The target was histone deacetylase-like amidohydrolase.

Target sequence: MRRVAVVDFDVHHGNGTENILAGDDRVLMVGFFQHPFYPFSGTESPAANMLNLPVPAYTRGMDIREMVELMWTPRMDAFRPELILVSAGFDAHREDDMGQLALSDQDFAWLTQWVLEMARRHARGRVVSMLEGGYALDALARCVETHVRLLCDL

Starting minibinder sequence: RNVRSISQRLAPPDPNDPEGRRALTIFIDTRRDPDFFIFSPSDLNLRDPDGRAFLEHVQALVAELQREAQ

Predicted complex (target, then binder):
């Protein structure tokens, strides 16, 4: 039986994925998302395998990094995933008008580096990343390039 | 770099998607323990000029990384 972690950093709550995976003890899902914000979910009594970080509009990237280190890292170390799946949304970028979070290029690079470190510790470097959202095309292109370069440069 | 090889695959259009969107998968093999990094941009609509431009950007990046790995 393999343990899989899902890391979701799209600006929206991943309600569909959470709904499918809730209660599956083979899965740990960690995510941050703007709240209140569409789809207006993710804050009521999540299943034990869900670690949701709802954050208000205008939350800064450094605050996100701190919460990831305090909340996600210990849970990932305890869970010891054998594979990490990333739901890679770049729509929380400060240039993206879809949401009101203020992450920079460097904040998304930091998140990728954090994922890679968790994968190095527990999953033998195994990461699968899927692009979710991003609507500011210049920022999206930069973040995707950085994301791919980091995945290659271990 | 620690990359042994990098490759890409563009899936055929999804026949169940009325927009015929396609997934791009990038396979990355590194020189460390068996690593398998996949980046798959979600469902590209290549009828859309913006979707095509994005695909071209990613393909150029992969080609650059392939050259660096050799």
């Amino acid at each position: 039986m393999r343990r899989v972690a899902v890391v979701d950093f799209d600006v929206h709550h991943g309600n569909g994925t959470e709904n499918i995976l809730a209660g599956d003890d083979r899965v740990l899902m960690v995510g941050f998302f703007q709240h209140p914000f569409y789809p207006f979910s993710g804050t009521e009594s999540p299943a034990a395998n869900m670690l949701n970080l709802p954050v208000p509009a205008y939350t800064r990237g450094m605050d996100i990094r701190e919460m990831v280190e305090l909340m996600w890292t210990p849970r990932m170390d305890a869970f010891r995933p054998e594979l990490i799946l990333v739901s890679a949304g770049f729509d929380a970028h400060r240039e993206d008008d879809m949401g009101q979070l203020a992450l920079s290029d460097q904040d998304f690079a930091w998140l990728t580096q954090w994922v890679l470190e968790m994968a190095r510790r527990h999953a033998r470097g195994r990461v699968v990343s899927m692009l979710e959202g991003g609507y500011a095309l210049d920022a999206l292109a930069r973040c995707v390039e950085t994301h791919v370069r980091l995945l290659c440069d271990l | 770099r620690n990359v042994r090889s990098i490759s890409q695959r563009l899936a055929p259009p999804d026949p169940n998607d009325p927009e015929g969107r396609r997934a791009l998968t990038i396979f990355i093999d590194t020189r460390r323990d068996p690593d398998f990094f996949i980046f798959s941009p979600s469902d590209l609509n290549l009828r859309d000029p913006d979707g095509r431009a994005f695909l071209e950007h990613v393909q150029a990046l992969v080609a650059e990384l392939q050259r660096e790995a050799q």

All structures and binding changes described here were computed predictions, not measurements.

The first candidate, D35R, was predicted to be highly favorable for binding. Asp35, in the binder's third strand, had made no stable contact with the target. Arg35 lay against target Leu116 and Leu151, hydrogen-bonded to the backbone of Gly125 and Leu151, and formed a salt bridge with Asp153. A long, positive side chain probably suited this partly nonpolar, partly acidic site, although the binder also shifted as a whole. This candidate became the current lead.

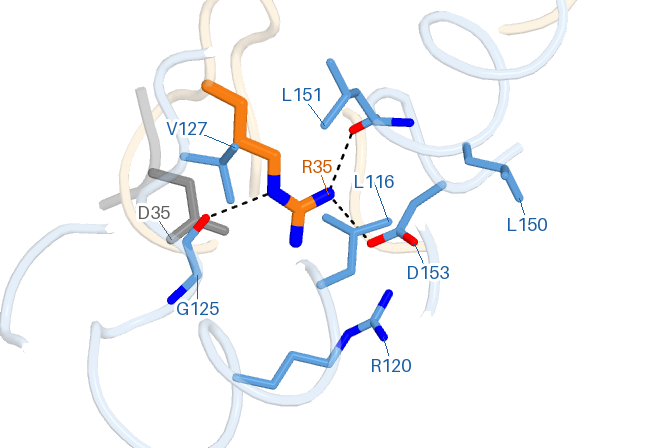
D35R, with the old binder overlaid on the new pose, the old side chain in gray, the new one in orange and target residues including Leu116, Gly125, Leu151 and Asp153 in blue. The close-ups each come from a single predicted structure, whose polar contacts are dashed; the text follows the consensus of the predictions, so the two can differ.

Relative to the current lead, I28V made the design a much poorer predicted binder. In the binder's second strand, Ile28 had touched target Leu151 and Cys152, whereas the shorter valine reached only Cys152. Binder Ile26 also lost target Val148, suggesting that removing a single carbon loosened the surrounding hydrophobic packing. Ile28 was retained.

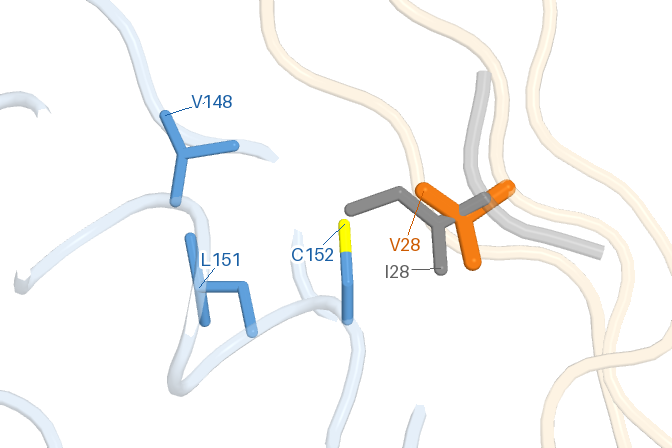
I28V beside target Val148, Leu151 and Cys152.

R35H probably left the design binding less tightly, according to the prediction. Histidine kept the hydrogen bond to target Gly125 but gave up the contacts with Leu116, Leu151 and Asp153. Its shorter, mostly uncharged side chain appeared unable to span the site, and Arg35 stayed.

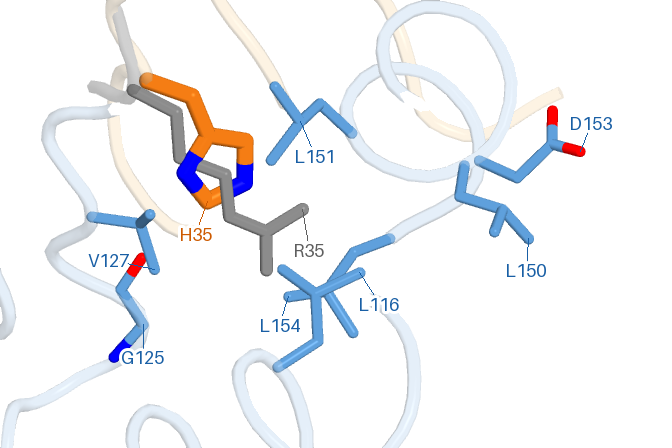
R35H with target Leu116, Gly125, Leu151 and Asp153.

Benchmarked against the current lead, the D43V candidate ranked far higher for predicted binding. Asp43, in the loop after the binder's third strand, had rested against target Leu131; valine kept that contact and added Glu132. Binder Ser40, Phe54 and Leu65 also picked up target Met130, Val144 and Val148, respectively. A nonpolar side chain next to Leu131 plausibly avoided the cost of partly burying a charge. The edit was carried forward.

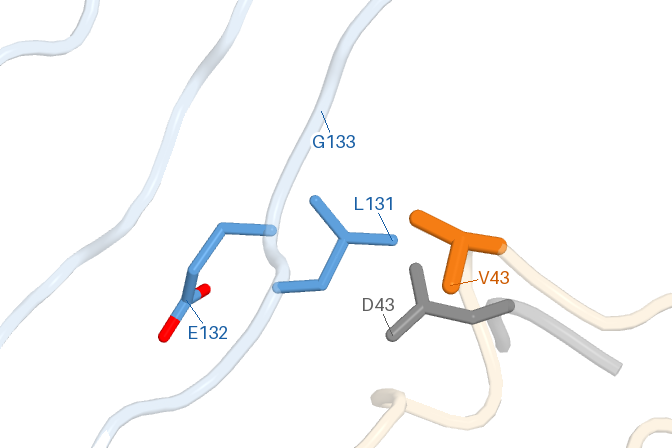
D43V near target Leu131, Glu132 and Gly133.

Incorporating D33Y and I38L was expected to reduce affinity. At binder loop position 33, tyrosine lay along target Arg124, Gly125 and Arg126 but could not form aspartate's salt bridges to the arginines. In the third strand, Leu38 preserved isoleucine's backbone hydrogen bonds to target Ser129 and Leu131 and its contact with Met130. The loss could not be assigned to either edit, and neither was kept.

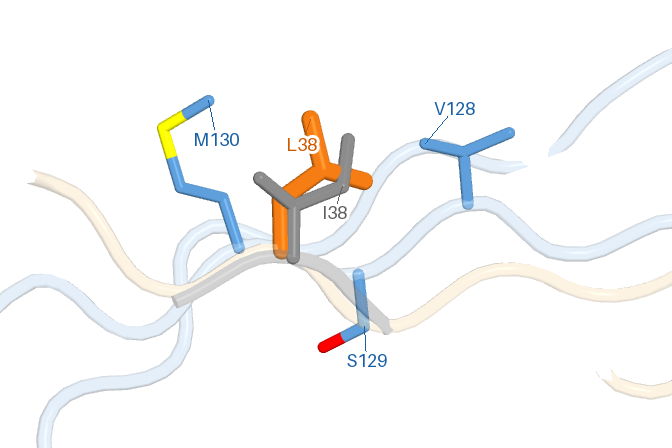
I38L alongside target Val128, Ser129 and Met130.

Introducing F36I into the binder decreased its predicted affinity. Both residues at this third-strand position paired with the backbone of target Val127 and Ser129 and leaned on Val128, so the local contacts did not explain the result. Farther away, the losses included a hydrogen bond from binder Asn2 to target Asp153. Phe36 remained in place.

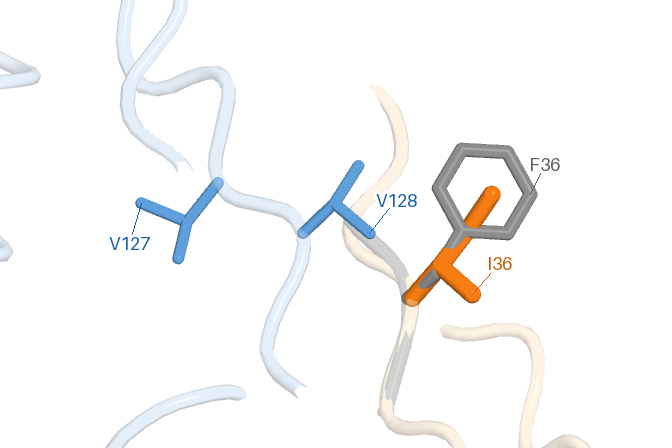
F36I next to target Val127 and Val128.

Together, V3L and D33G were computed to be favorable for binding. Near the binder's N-terminus, Leu3 kept valine's contact with target Cys152 but not with Asp153. Gly33 surrendered the salt bridges to target Arg124 and Arg126 and only grazed that loop, while binder Thr30 gained contact with target Cys152 and a hydrogen bond to Asp153. Glycine's flexibility may have helped the neighboring strand settle, but Leu3 could equally have contributed. Both edits entered the current lead.

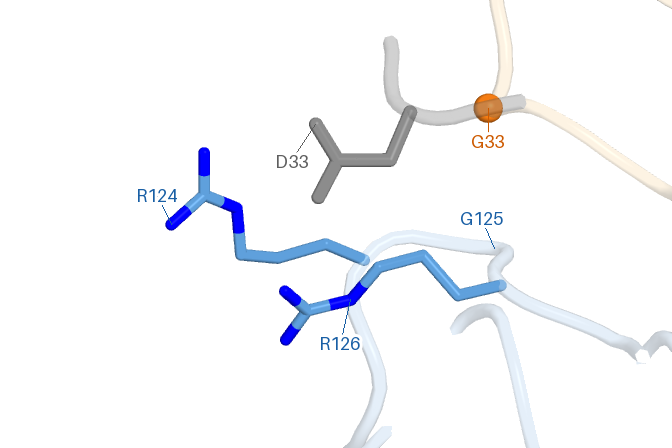
D33G facing target Arg124, Gly125 and Arg126.

Compared with this new lead, G33Q with V58M gave a poorer predicted binder. Gln33 in the binder's loop rested on target Gly125, and Met58 in its helix met target Val144, where the smaller residues had made only glancing contact. However, binder Pro34 lost its backbone hydrogen bond with target Val127. Added bulk at either position may have disturbed the strand pairing, and the pair was dropped.

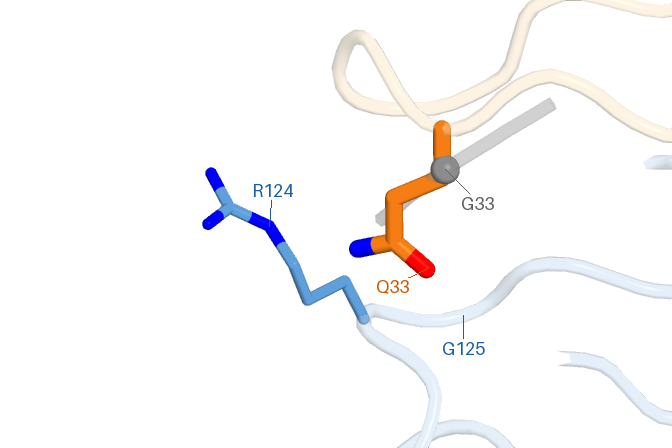
G33Q beside target Arg124 and Gly125.

In the model, F39V with D50V probably left the design binding about as tightly. Third-strand Phe39 had covered target Leu131 and Val144, whereas valine scarcely reached Leu131. In the binder's helix, Val50 met target Leu137 as aspartate had. Binder Phe37 took up contact with target Val144, perhaps compensating for the missing ring. The current lead was unchanged.

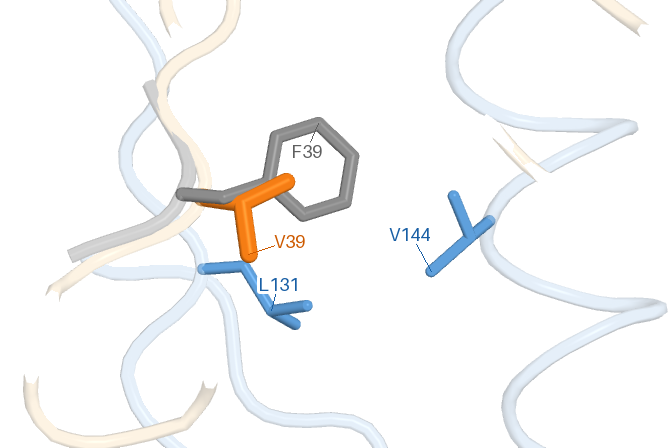
F39V with target Leu131 and Val144.

Set against the current lead, the R35K candidate ranked about equally for predicted binding. Lysine still lay against target Leu116, Val127 and Leu151 and hydrogen-bonded to Gly125, but lacked arginine's hydrogen bond to Leu151 and salt bridge with Asp153. Taken with the histidine result, this suggested that the reach of a long, basic side chain mattered more than that particular salt bridge. Arg35 was kept.

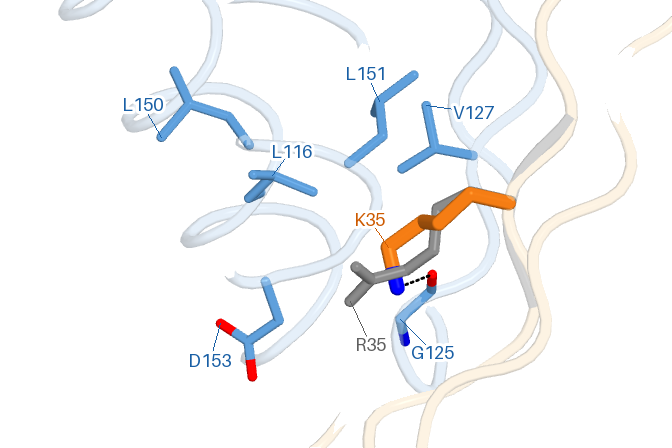
R35K among target Leu116, Gly125, Val127, Leu151 and Asp153.

Incorporating L3M and I28W was predicted to reduce affinity sharply. Binder Met3 touched target Cys152 as leucine had, and Trp28 added target Val148 to isoleucine's contacts with Leu151 and Cys152. Nearby, however, binder Thr30 lost its hold on target Cys152 and Asp153. The large indole may have crowded the second strand away from the target, although its effect was not separated from that of Met3. Both edits were discarded.

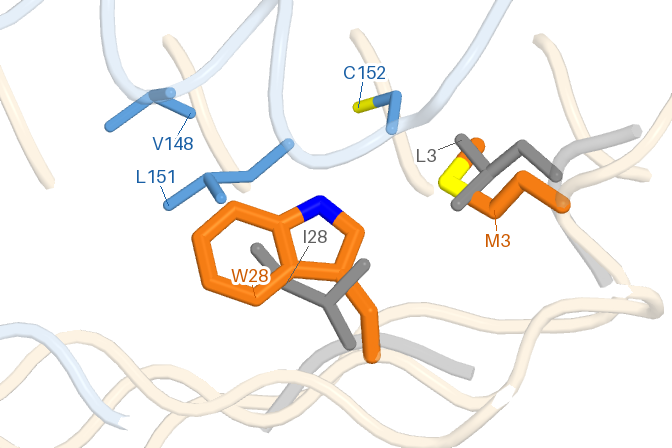
I28W and L3M around target Val148, Leu151 and Cys152.

Introducing N2S left the computed affinity essentially unchanged. Serine preserved asparagine's contact with target Asp153 and added a hydrogen bond to it. In the binder's N-terminal loop, such a bond may have offered little over bonding to water. The edit was not adopted.

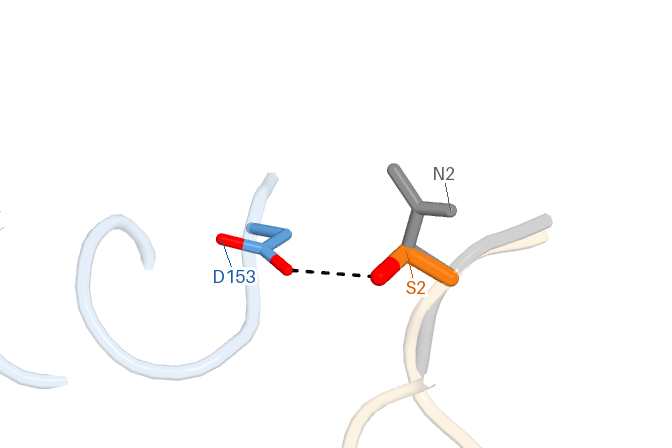
N2S next to target Asp153.

P34T combined with D50R was neutral for predicted binding. At the start of the binder's third strand, Thr34 maintained the backbone hydrogen bond with target Val127 but lost proline's contact with Arg126. Binder Arg50 still met target Leu137 despite the reversed charge, while Arg35 slipped off target Leu116 at no evident net cost. Position 50 thus seemed tolerant of varied chemistry, though it was only changed in pairs. Neither edit was carried forward.

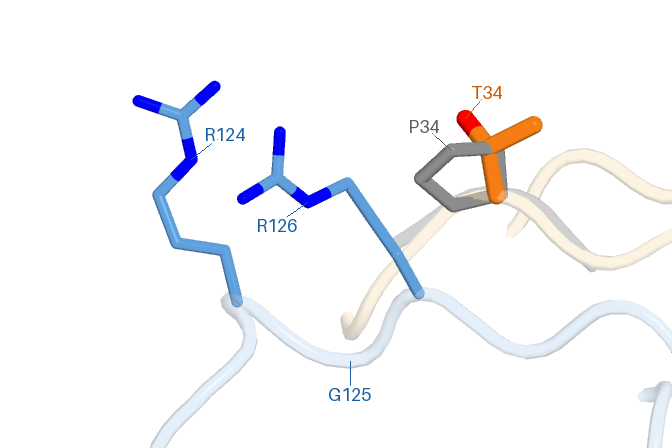
P34T near target Arg124, Gly125 and Arg126.

Relative to the current lead, F37S made the design a poorer binder in the prediction. From the middle of the third strand, Phe37 had nestled among target Ser129, Leu131, His147, Val148 and Leu151, bridging a strand and a helix. Serine offered only a hydrogen bond to Ser129, which apparently could not replace the buried aromatic ring. Phe37 was retained.

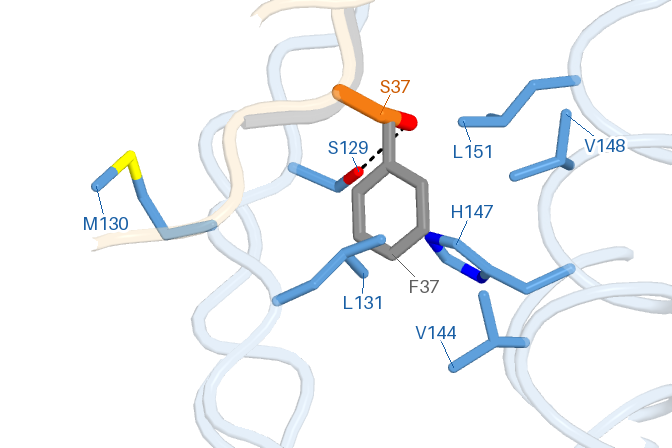
F37S among target Ser129, Leu131, His147, Val148 and Leu151.

I26M probably left modelled binding just as tight. Methionine extended from the binder's second strand onto target Val148, which isoleucine had only brushed. The closer fit may have been offset by the cost of ordering a more flexible side chain, and the current lead stood.

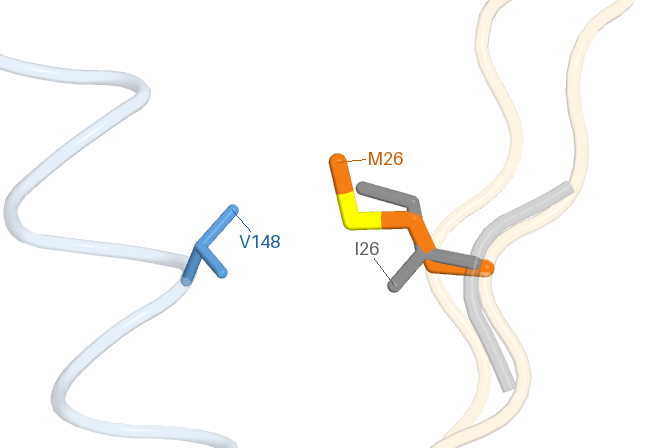
I26M beside target Val148.

Benchmarked against the current lead, the candidate carrying P34E and F36I ranked about level for predicted binding. Binder Glu34 lost proline's contact with target Arg126 and formed no salt bridge in its place. Backbone pairing with target Val127 and Ser129 persisted, as did the contact between binder position 36 and target Val128. F36I alone had been unfavorable in an earlier lead, so either Glu34 or the intervening edits may have offset it. The pair was not kept.

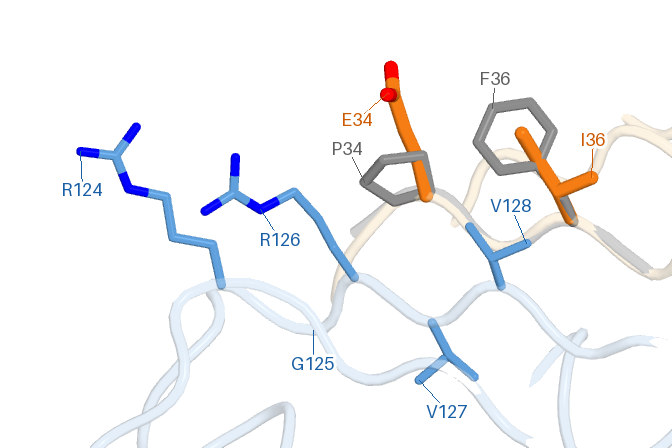
F36I and P34E along target Arg124 through Val128.

Incorporating F54L was not expected to alter affinity appreciably. Phe54, in the binder's helix, had contacted target Leu131, Leu140 and Val144; leucine held only Leu140, while binder His57 gained target Ala141. A smaller hydrophobic residue seemed sufficient here but offered no advantage, and Phe54 stayed.

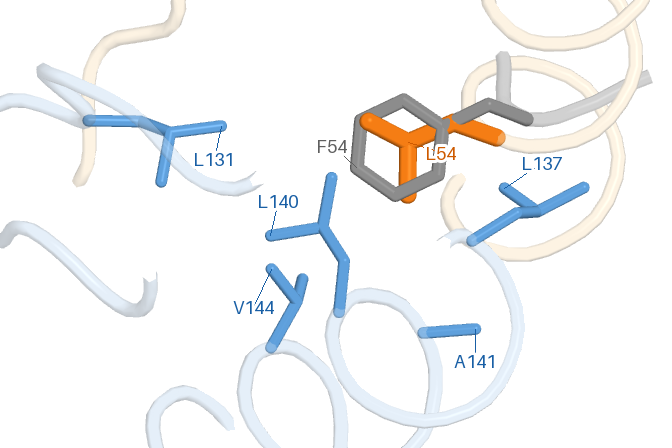
F54L facing target Leu131, Leu140, Ala141 and Val144.

Introducing R35K and L65I left the predicted affinity about the same. Binder Lys35 again preserved the nonpolar contacts and the hydrogen bond to target Gly125 without bridging to Asp153. Late in the binder's helix, Ile65 settled against target Arg149, Cys152 and Leu154, which leucine had only skimmed. Binder Glu68 gained a salt bridge with target Arg149, while binder Thr30 lost target Asp153. These changes brought no net benefit, and neither edit was adopted.

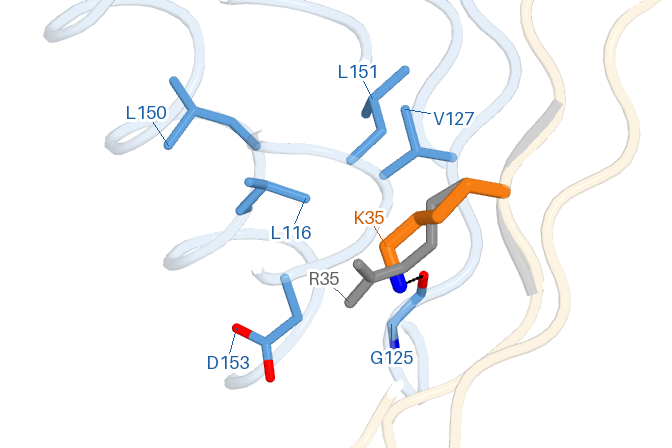
R35K, in the candidate that also carried L65I, with target Leu116, Gly125, Leu151 and Asp153.

The best design overall carried V3L, D33G, D35R and D43V. It ranked far above the starting design for predicted binding, and its interface was modelled with confidence.

Final sequence: RNLRSISQRLAPPDPNDPEGRRALTIFIDTRRGPRFFIFSPSVLNLRDPDGRAFLEHVQALVAELQREAQ

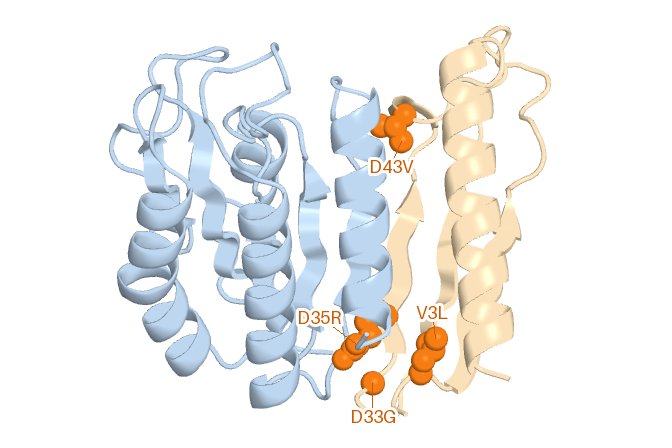
The whole final complex, with the target in pale blue, the binder in pale orange and the side chains that differ from the start as orange spheres.

Overall, the predictions favored a binder whose third strand, at positions 34 to 38, paired with the backbone of target Val127, Ser129 and Leu131. On that strand they preferred a long, basic residue at 35, either arginine or lysine, reaching target Gly125 and Leu151, and a large hydrophobic ring at 37, with phenylalanine the safer choice at 36. Around it they favored isoleucine at 28 against target Leu151 and Cys152, nonpolar valine at 43 beside target Leu131, and the combination of binder Leu3 and Gly33. Binder positions 2, 26, 34, 39, 50, 54 and 65 tolerated the replacements tried, some only tested in pairs. The predictions disfavored aspartate at 35 or 43, histidine at 35, serine at 37 and a smaller side chain at 28. Bulkier residues at 28 or 33 also appeared best avoided, although that evidence came only from paired edits.